Designing a minibinder for bacterial phosphoribosylglycinamide formyltransferase 1

Target sequence: MSAVTRVGFCVSGNGHLFRAAACQAERLGIKPALVIAEARAASDLDEFCAARRIPFHRLDAGDRSAFDQQVDRLCIEAKLDLLALTFDRILSPELVAHYRGRIINVHVGLLPAFKGMNALEQATNAGVRFAGATIHEVTDDLDGGAVIAQCLIGVRREESPDSLGRRLFGSLRLMFLQVLAWYAAGRVEKDAQGRVWVNGAVYGELPISPAIEDGFPEDCR

Starting binder sequence: MENLTPKEKARVELLRALARRAEGQAPPLSPEDRGRIRLGLLYFVEGNPEAAERFLSQFPPGSITLEDVEIVAQTSASRRKYSKFL

A model of the two together, with the target as the first chain:
Amino acid sequence: MSAVTRVGFCVSGNGHLFRAAACQAERLGIKPALVIAEARAASDLDEFCAARRIPFHRLDAGDRSAFDQQVDRLCIEAKLDLLALTFDRILSPELVAHYRGRIINVHVGLLPAFKGMNALEQATNAGVRFAGATIHEVTDDLDGGAVIAQCLIGVRREESPDSLGRRLFGSLRLMFLQVLAWYAAGRVEKDAQGRVWVNGAVYGELPISPAIEDGFPEDCR
Amino acid sequence: MENLTPKEKARVELLRALARRAEGQAPPLSPEDRGRIRLGLLYFVEGNPEAAERFLSQFPPGSITLEDVEIVAQTSASRRKYSKFL
Repeated sequence: MSAVTRVGFCVSGNGHLFRAAACQAERLGIKPALVIAEARAASDLDEFCAARRIPFHRLDAGDRSAFDQQVDRLCIEAKLDLLALTFDRILSPELVAHYRGRIINVHVGLLPAFKGMNALEQATNAGVRFAGATIHEVTDDLDGGAVIAQCLIGVRREESPDSLGRRLFGSLRLMFLQVLAWYAAGRVEKDAQGRVWVNGAVYGELPISPAIEDGFPEDCR
Repeated sequence: MENLTPKEKARVELLRALARRAEGQAPPLSPEDRGRIRLGLLYFVEGNPEAAERFLSQFPPGSITLEDVEIVAQTSASRRKYSKFL
């Protein structure tokens, strides 16, 4: 019996990466075991999850203490192997400690450059030639966790942040799905310096590093 | 910051005032310690003063810089601006 990687998702926006992962779950070797959405997240996420029998909770951050307690309780009770964040809210220190080494975040920027800053806005205003996104571990250091994977895209002249974000999403989708598959396969390792490497992956390629190994077709509604 | 709530904006302004009062007093800190300060500030801006105190109390008074505060404010605003793509 092969182990299936239980993944929790925390979502603040439209949940595009979560939906892509849920649609490919068997291919990735994962089980979406929990979804926590902020009140502002897309209103149809509950229907999406219900149709797929995915445990779903929408939480209101109006009382921050109660919000954190509910997030912590749900995540700990779910007994997850991995927690994946596309979340506007930082996790409580208690939850970060509980899942240390098993939390990943999607940051729209090429870390470690511009920690705490968004490269999309800088690309449109400051004339950078490349923008990108980073998937990294979450630790008790703001955006300081080990990089797992990065993708990049060339910036067009006079391109809006919205256009740039939309074009970046294609690479970001592939990267996110591939990272989940690497975790499910047990290929994500950490060296003595705390850097993360994917065993057997190909480095040094563009536009995503480590290189994508699966095309992940669009096949879900 | 247009993507911050009024309460978050008020907290950012409080942090700016504190950093300005301590300007020039920040000791040299490692990049890791600077990151921990910034995480504490982010907890404060997001309304978790207990977590903020836990991180910030580890450092001498005056350790917060204006640069720290601006980075934290922009981090919060950027996360909310671009979450629609995620």

All structures and outcomes here are computed, not measured, with each effect drawn from a comparison of predicted interfaces.

Design 1. Problem: If E to D at binder position 46 were adopted, would it be worth keeping? Solution: No, predicted binding declines. In helix 2, E46 forms a salt bridge with the target's R64 and both hydrogen-bonds to and rests against its I90. Aspartate keeps these polar links and adds a bridge to the target's R89, but loses the packing on I90, probably because it is shorter. E46 stays.

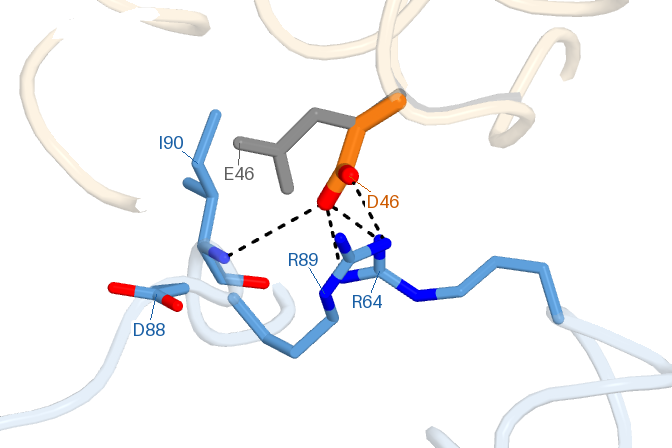
E to D at binder position 46, with the old side chain gray, the new one orange, and target residues R64, D88, R89 and I90 blue. Dashes in these pictures mark polar contacts in a single prediction; the discussion ignores those that don't recur across predictions.

Design 2. Problem: Does R to V at binder position 54 sacrifice binding strength? Solution: Yes, predicted strength drops. R54, in helix 3, lies against the target's P93 and pairs with its E94. Valine cannot form that salt bridge, a plausible cause, though this design's pose is too uncertain to show its contacts. R54 stays.

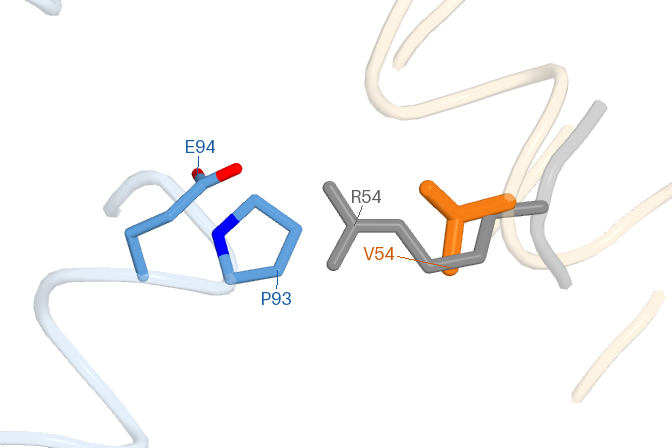
R to V at position 54, beside target P93 and E94.

Design 3. Problem: True or false: L to A at binder position 14 would cost some binding. Solution: False; predicted binding improves. Neither side chain touches the target consistently from helix 1, so direct contacts do not explain the gain. The effect may be indirect: binder G35 gains a backbone hydrogen bond with target L142, and binder E46 settles against target R89. A14 is carried forward.

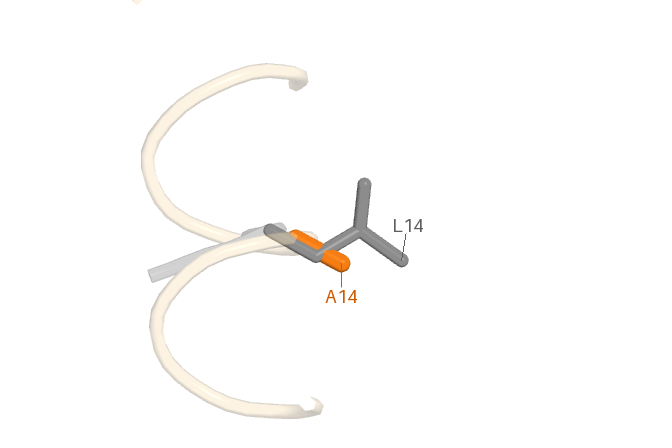
L to A at position 14, with no target residue close enough to draw.

Design 4. Problem: Does S to A at binder position 83 bring stronger binding than the best design so far? Solution: No; predicted binding is about equal. This helix 4 residue trades a hydrogen bond to the target's R40 for a backbone bond with its N14, while binder R80 gains a salt bridge to target D88. The hydroxyl appears dispensable, but the swap is not kept.

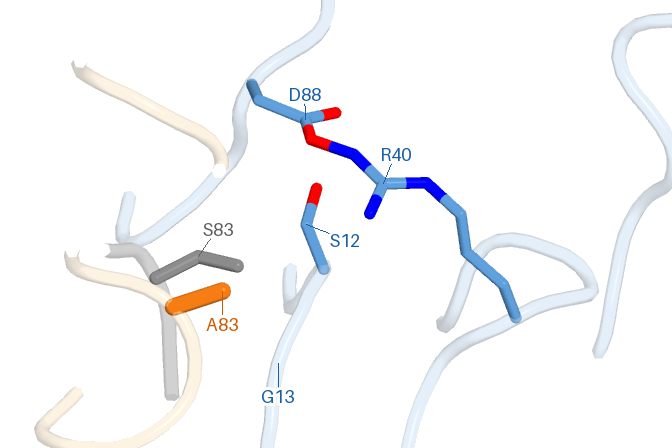
S to A at position 83, near target S12, G13, R40 and D88.

Design 5. Problem: Would L to N at binder position 39 be worth adopting? Solution: No, predicted binding declines sharply. L39, in helix 2, leans on the target's D140 and L142. Asparagine hydrogen-bonds to the backbone of both and still touches L142, but the binder's G35 and R38 lose their hold on L142. Those neighboring losses may outweigh the new bonds. L39 stays.

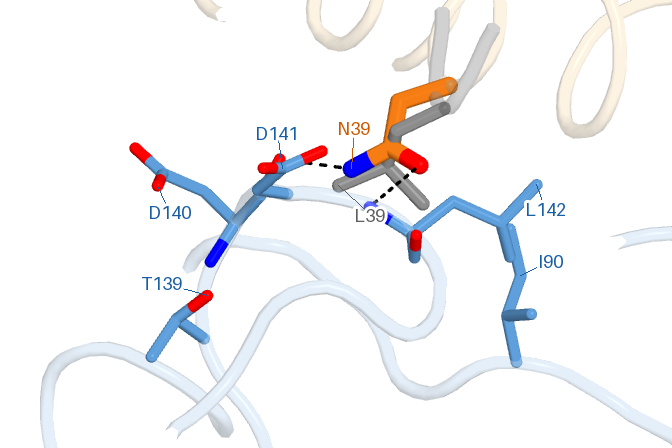
L to N at position 39, near target I90, T139, D140, D141 and L142.

Design 6. Problem: Does T to A at binder position 75 sacrifice binding strength? Solution: Yes, the modelled binding weakens. T75, in helix 4, only grazes the target's G116 and L142. Alanine sits against G116 and makes a backbone hydrogen bond with it, while binder E46 loses contact with target R89. The local gains do not explain the decline. T75 stays.

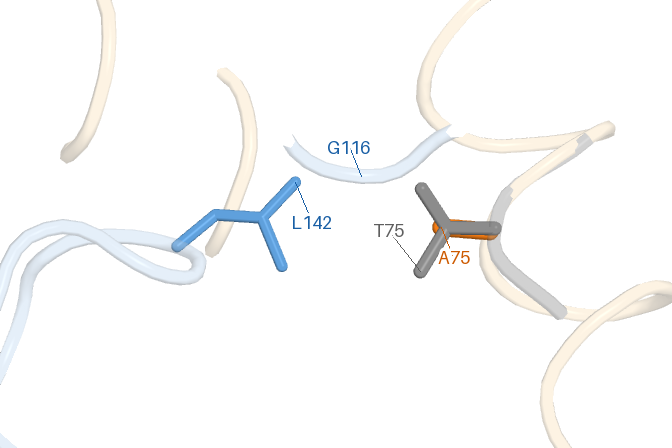
T to A at position 75, beside target G116 and L142.

Design 7. Problem: True or false: S to G at binder position 78 would cost some binding. Solution: True, binding is predicted to fall. S78 hydrogen-bonds to the target's E121, whereas glycine makes no lasting contact and may loosen helix 4. Binder G35 and E46 also let go of target L142 and R89, respectively. S78 stays.

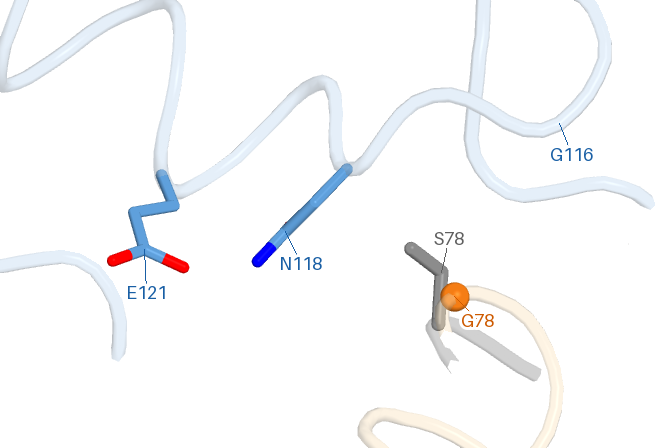
S to G at position 78, near target G116, N118 and E121.

Design 8. Problem: Does S to R at binder position 76 give stronger binding than the best design so far? Solution: Yes, stronger binding is predicted. Serine makes no consistent contact from helix 4. Arginine reaches the target's D88, forming a salt bridge and a hydrogen bond to its backbone, and lies along its R89. These gains apparently outweigh the like charge of R89 and the loss of binder R80's packing against D88. R76 is carried forward.

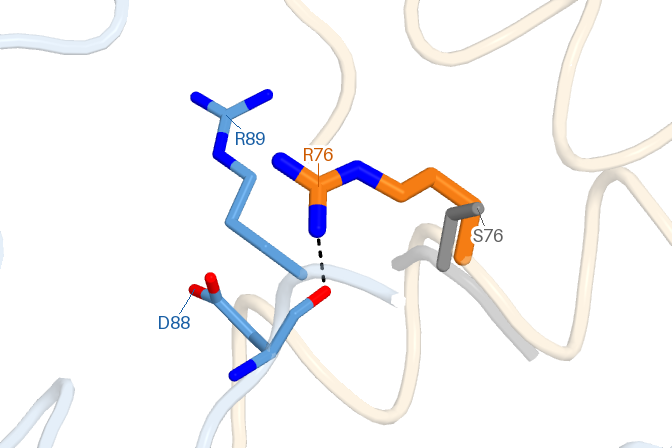
S to R at position 76, beside target D88 and R89.

Design 9. Problem: If R to F at binder position 76 were adopted, would it be worth keeping? Solution: No, predicted binding falls steeply. The phenylalanine ring offers neither charge nor a hydrogen-bond donor to the target's D88, and finds no stable contact. Binder L39 also slips off target L142. Bulk alone seems insufficient here, and R76 stays.

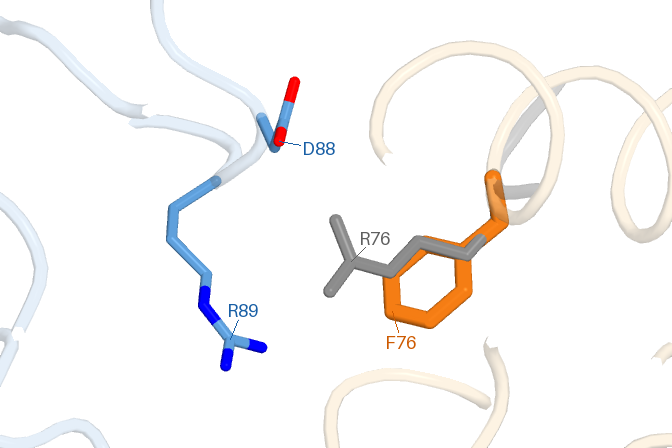
R to F at position 76, beside target D88 and R89.

Design 10. Problem: Does R to K at binder position 76 sacrifice binding strength? Solution: No, predicted strength is roughly preserved. Lysine keeps the salt bridge and hydrogen bond to the target's D88, though not the packing along its R89. Elsewhere, binder R80 gains a bridge to D88 and binder E8 loses one to R89. A long, positive side chain appears to be what matters. R76 stays.

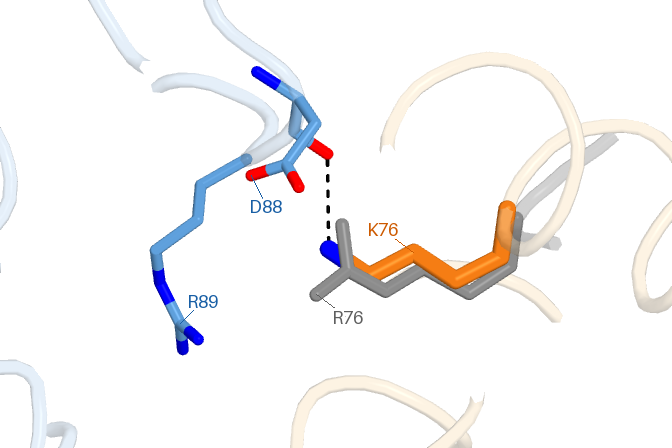
R to K at position 76, beside target D88 and R89.

Design 11. Problem: True or false: R to H at binder position 38 would cost some binding. Solution: True, some predicted binding is lost. Both side chains touch the target's L142 from helix 2, and farther away binder S83 leaves target S12. Arginine's longer stem may fit L142 better, but the contacts do not settle the cause. R38 stays.

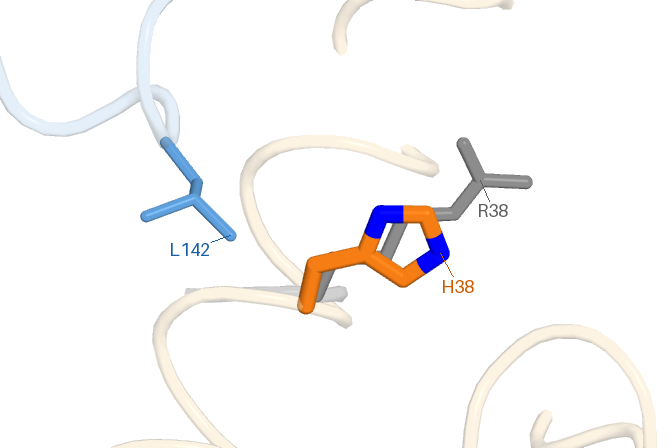
R to H at position 38, beside target L142.

Design 12. Problem: Does S to E at binder position 83 bind more strongly than the best design so far? Solution: No, predicted binding weakens. Serine touches the target's S12 and hydrogen-bonds to its R40. Glutamate bonds to S12, touches G13 and forms a salt bridge with R40, but brings negative charge near the target's D88. Binder Y82 also loses contact with target L120. Since alanine was tolerated, added charge or size is the likely problem. S83 stays.

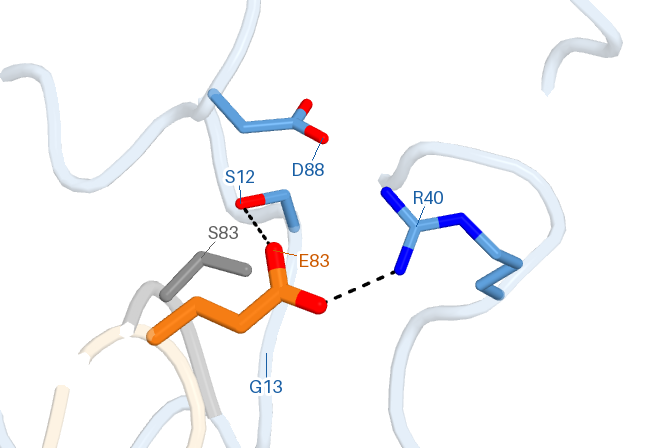
S to E at position 83, near target S12, G13, R40 and D88.

Design 13. Problem: With R76 now in the binder, would L to N at position 39 be worth adopting? Solution: Yes, predicted binding improves. Asparagine retains leucine's packing against the target's D140 and L142, and its amide adds a hydrogen bond to the D140 backbone. Unlike in design 5, no neighboring contacts are lost. The sequences differ only at position 76, so R76 may steady the pose enough to accommodate asparagine. N39 is carried forward.

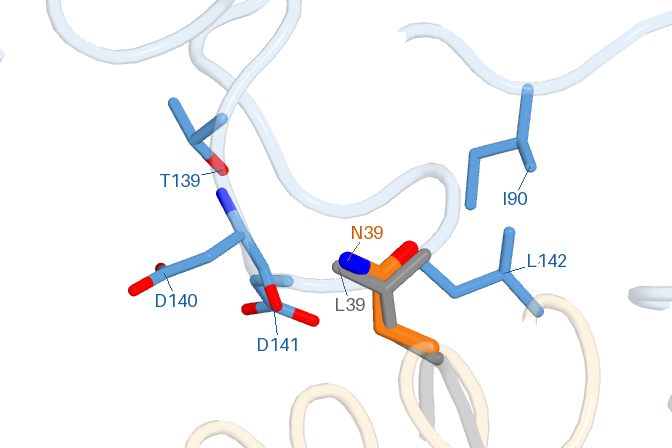
L to N at position 39, near target I90, T139, D140, D141 and L142.

Design 14. Problem: Does V to I at binder position 45 sacrifice binding strength? Solution: No, computed strength is about the same. Neither residue engages the target consistently from helix 2, so the extra carbon probably has little to act on. V45 stays.

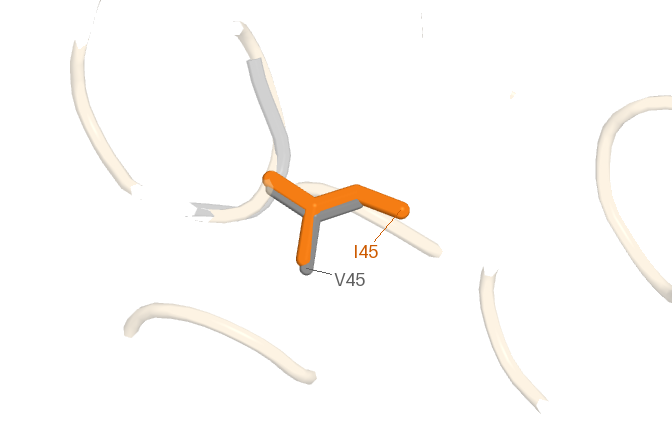
V to I at position 45, with no target residue close enough to draw.

Design 15. Problem: True or false: F to A at binder position 55 would cost some binding. Solution: True, predicted binding drops. From helix 3, the F55 ring rests on the target's P93 and D140, and alanine reaches neither. Binder N39 also loses its hydrogen bond to D140, E46 its packing against target I90, and E8 its bridge to target R89. The ring likely braces the wider interface. F55 stays.

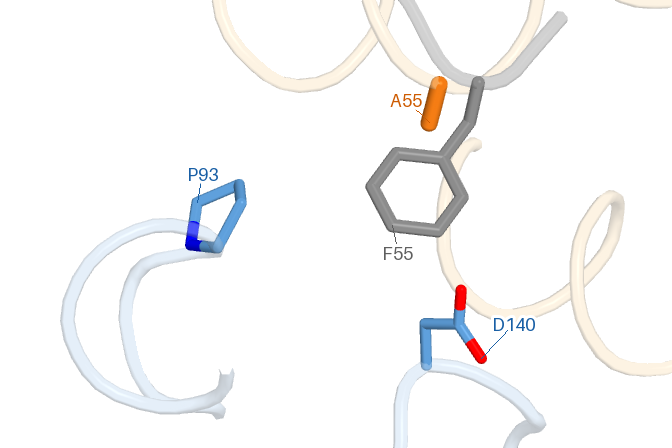
F to A at position 55, beside target P93 and D140.

Design 16. Problem: Does G to H at binder position 35 bring stronger binding than the best design so far? Solution: No, predicted binding is much weaker. Glycine lets helix 2 come close enough for a backbone hydrogen bond with the target's L142. Histidine may crowd that loop, although no reliable pose emerges to confirm it. G35 stays.

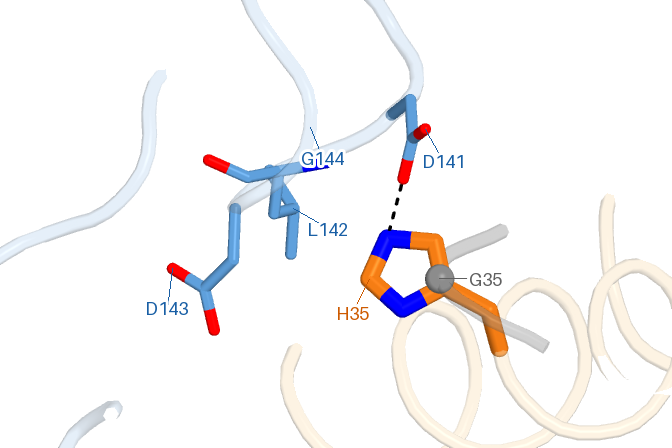
G to H at position 35, near target D141, L142, D143 and G144.

Design 17. Problem: If E to L at binder position 32 were adopted, would it be worth keeping? Solution: Not especially; predicted binding barely changes. E32, in helix 2, only brushes the target's D141. Leucine sits against it, but a nonpolar contact with this charged residue seems to add little. E32 stays.

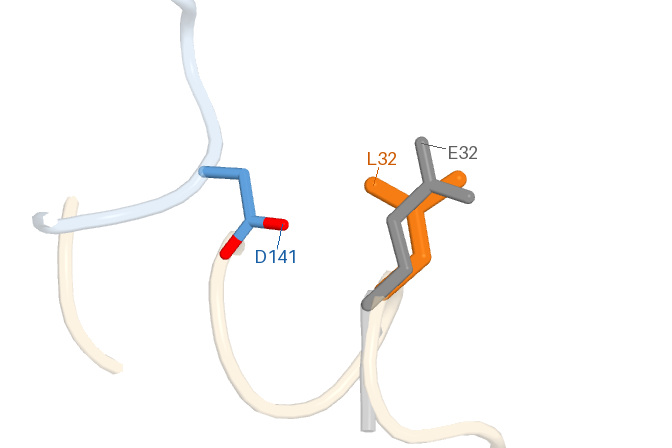
E to L at position 32, beside target D141.

The overall best is design 13, which carries L to A at position 14, S to R at 76 and L to N at 39. It is predicted to bind far better than the starting binder, with a confidently modelled interface.

Final binder sequence: MENLTPKEKARVEALRALARRAEGQAPPLSPEDRGRIRNGLLYFVEGNPEAAERFLSQFPPGSITLEDVEIVAQTRASRRKYSKFL

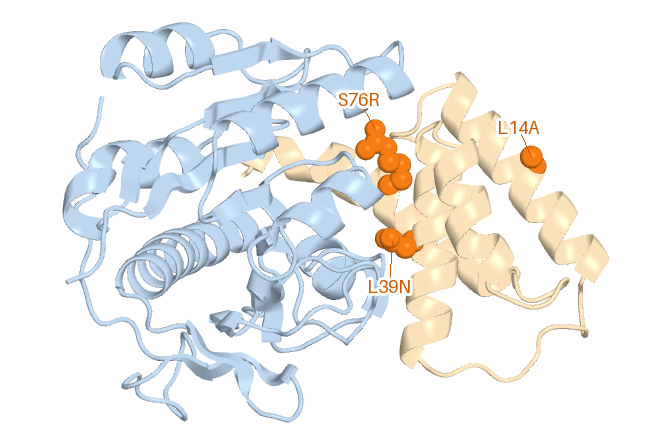
The final complex, with the target pale blue, the binder pale orange and the side chains that differ from the start as orange spheres.

At the target's D88, the predictions favor a long, positive side chain from binder position 76, either arginine or lysine. Along the target's D140 to L142 loop, they favor glycine at binder position 35, arginine at 38 and, with R76 present, asparagine at 39. Binder E46 spans target R64 and I90, F55 covers target P93 and D140, and R54 pairs with target E94. Alanine is favored at binder position 14, threonine at 75, serine at 78 and a small, neutral residue at 83. Binder Y43, against target I90 to P93, and L86, against target T86, V106 and V108, also contribute contacts but were not varied.

The predictions argue against bulk at binder position 35, phenylalanine at 76, glutamate at 83, and shorter side chains at 38, 46, 54, 55, 75 and 78. They also favor judging each swap in its current setting, since a new hydrogen bond or salt bridge can come at the expense of contacts elsewhere.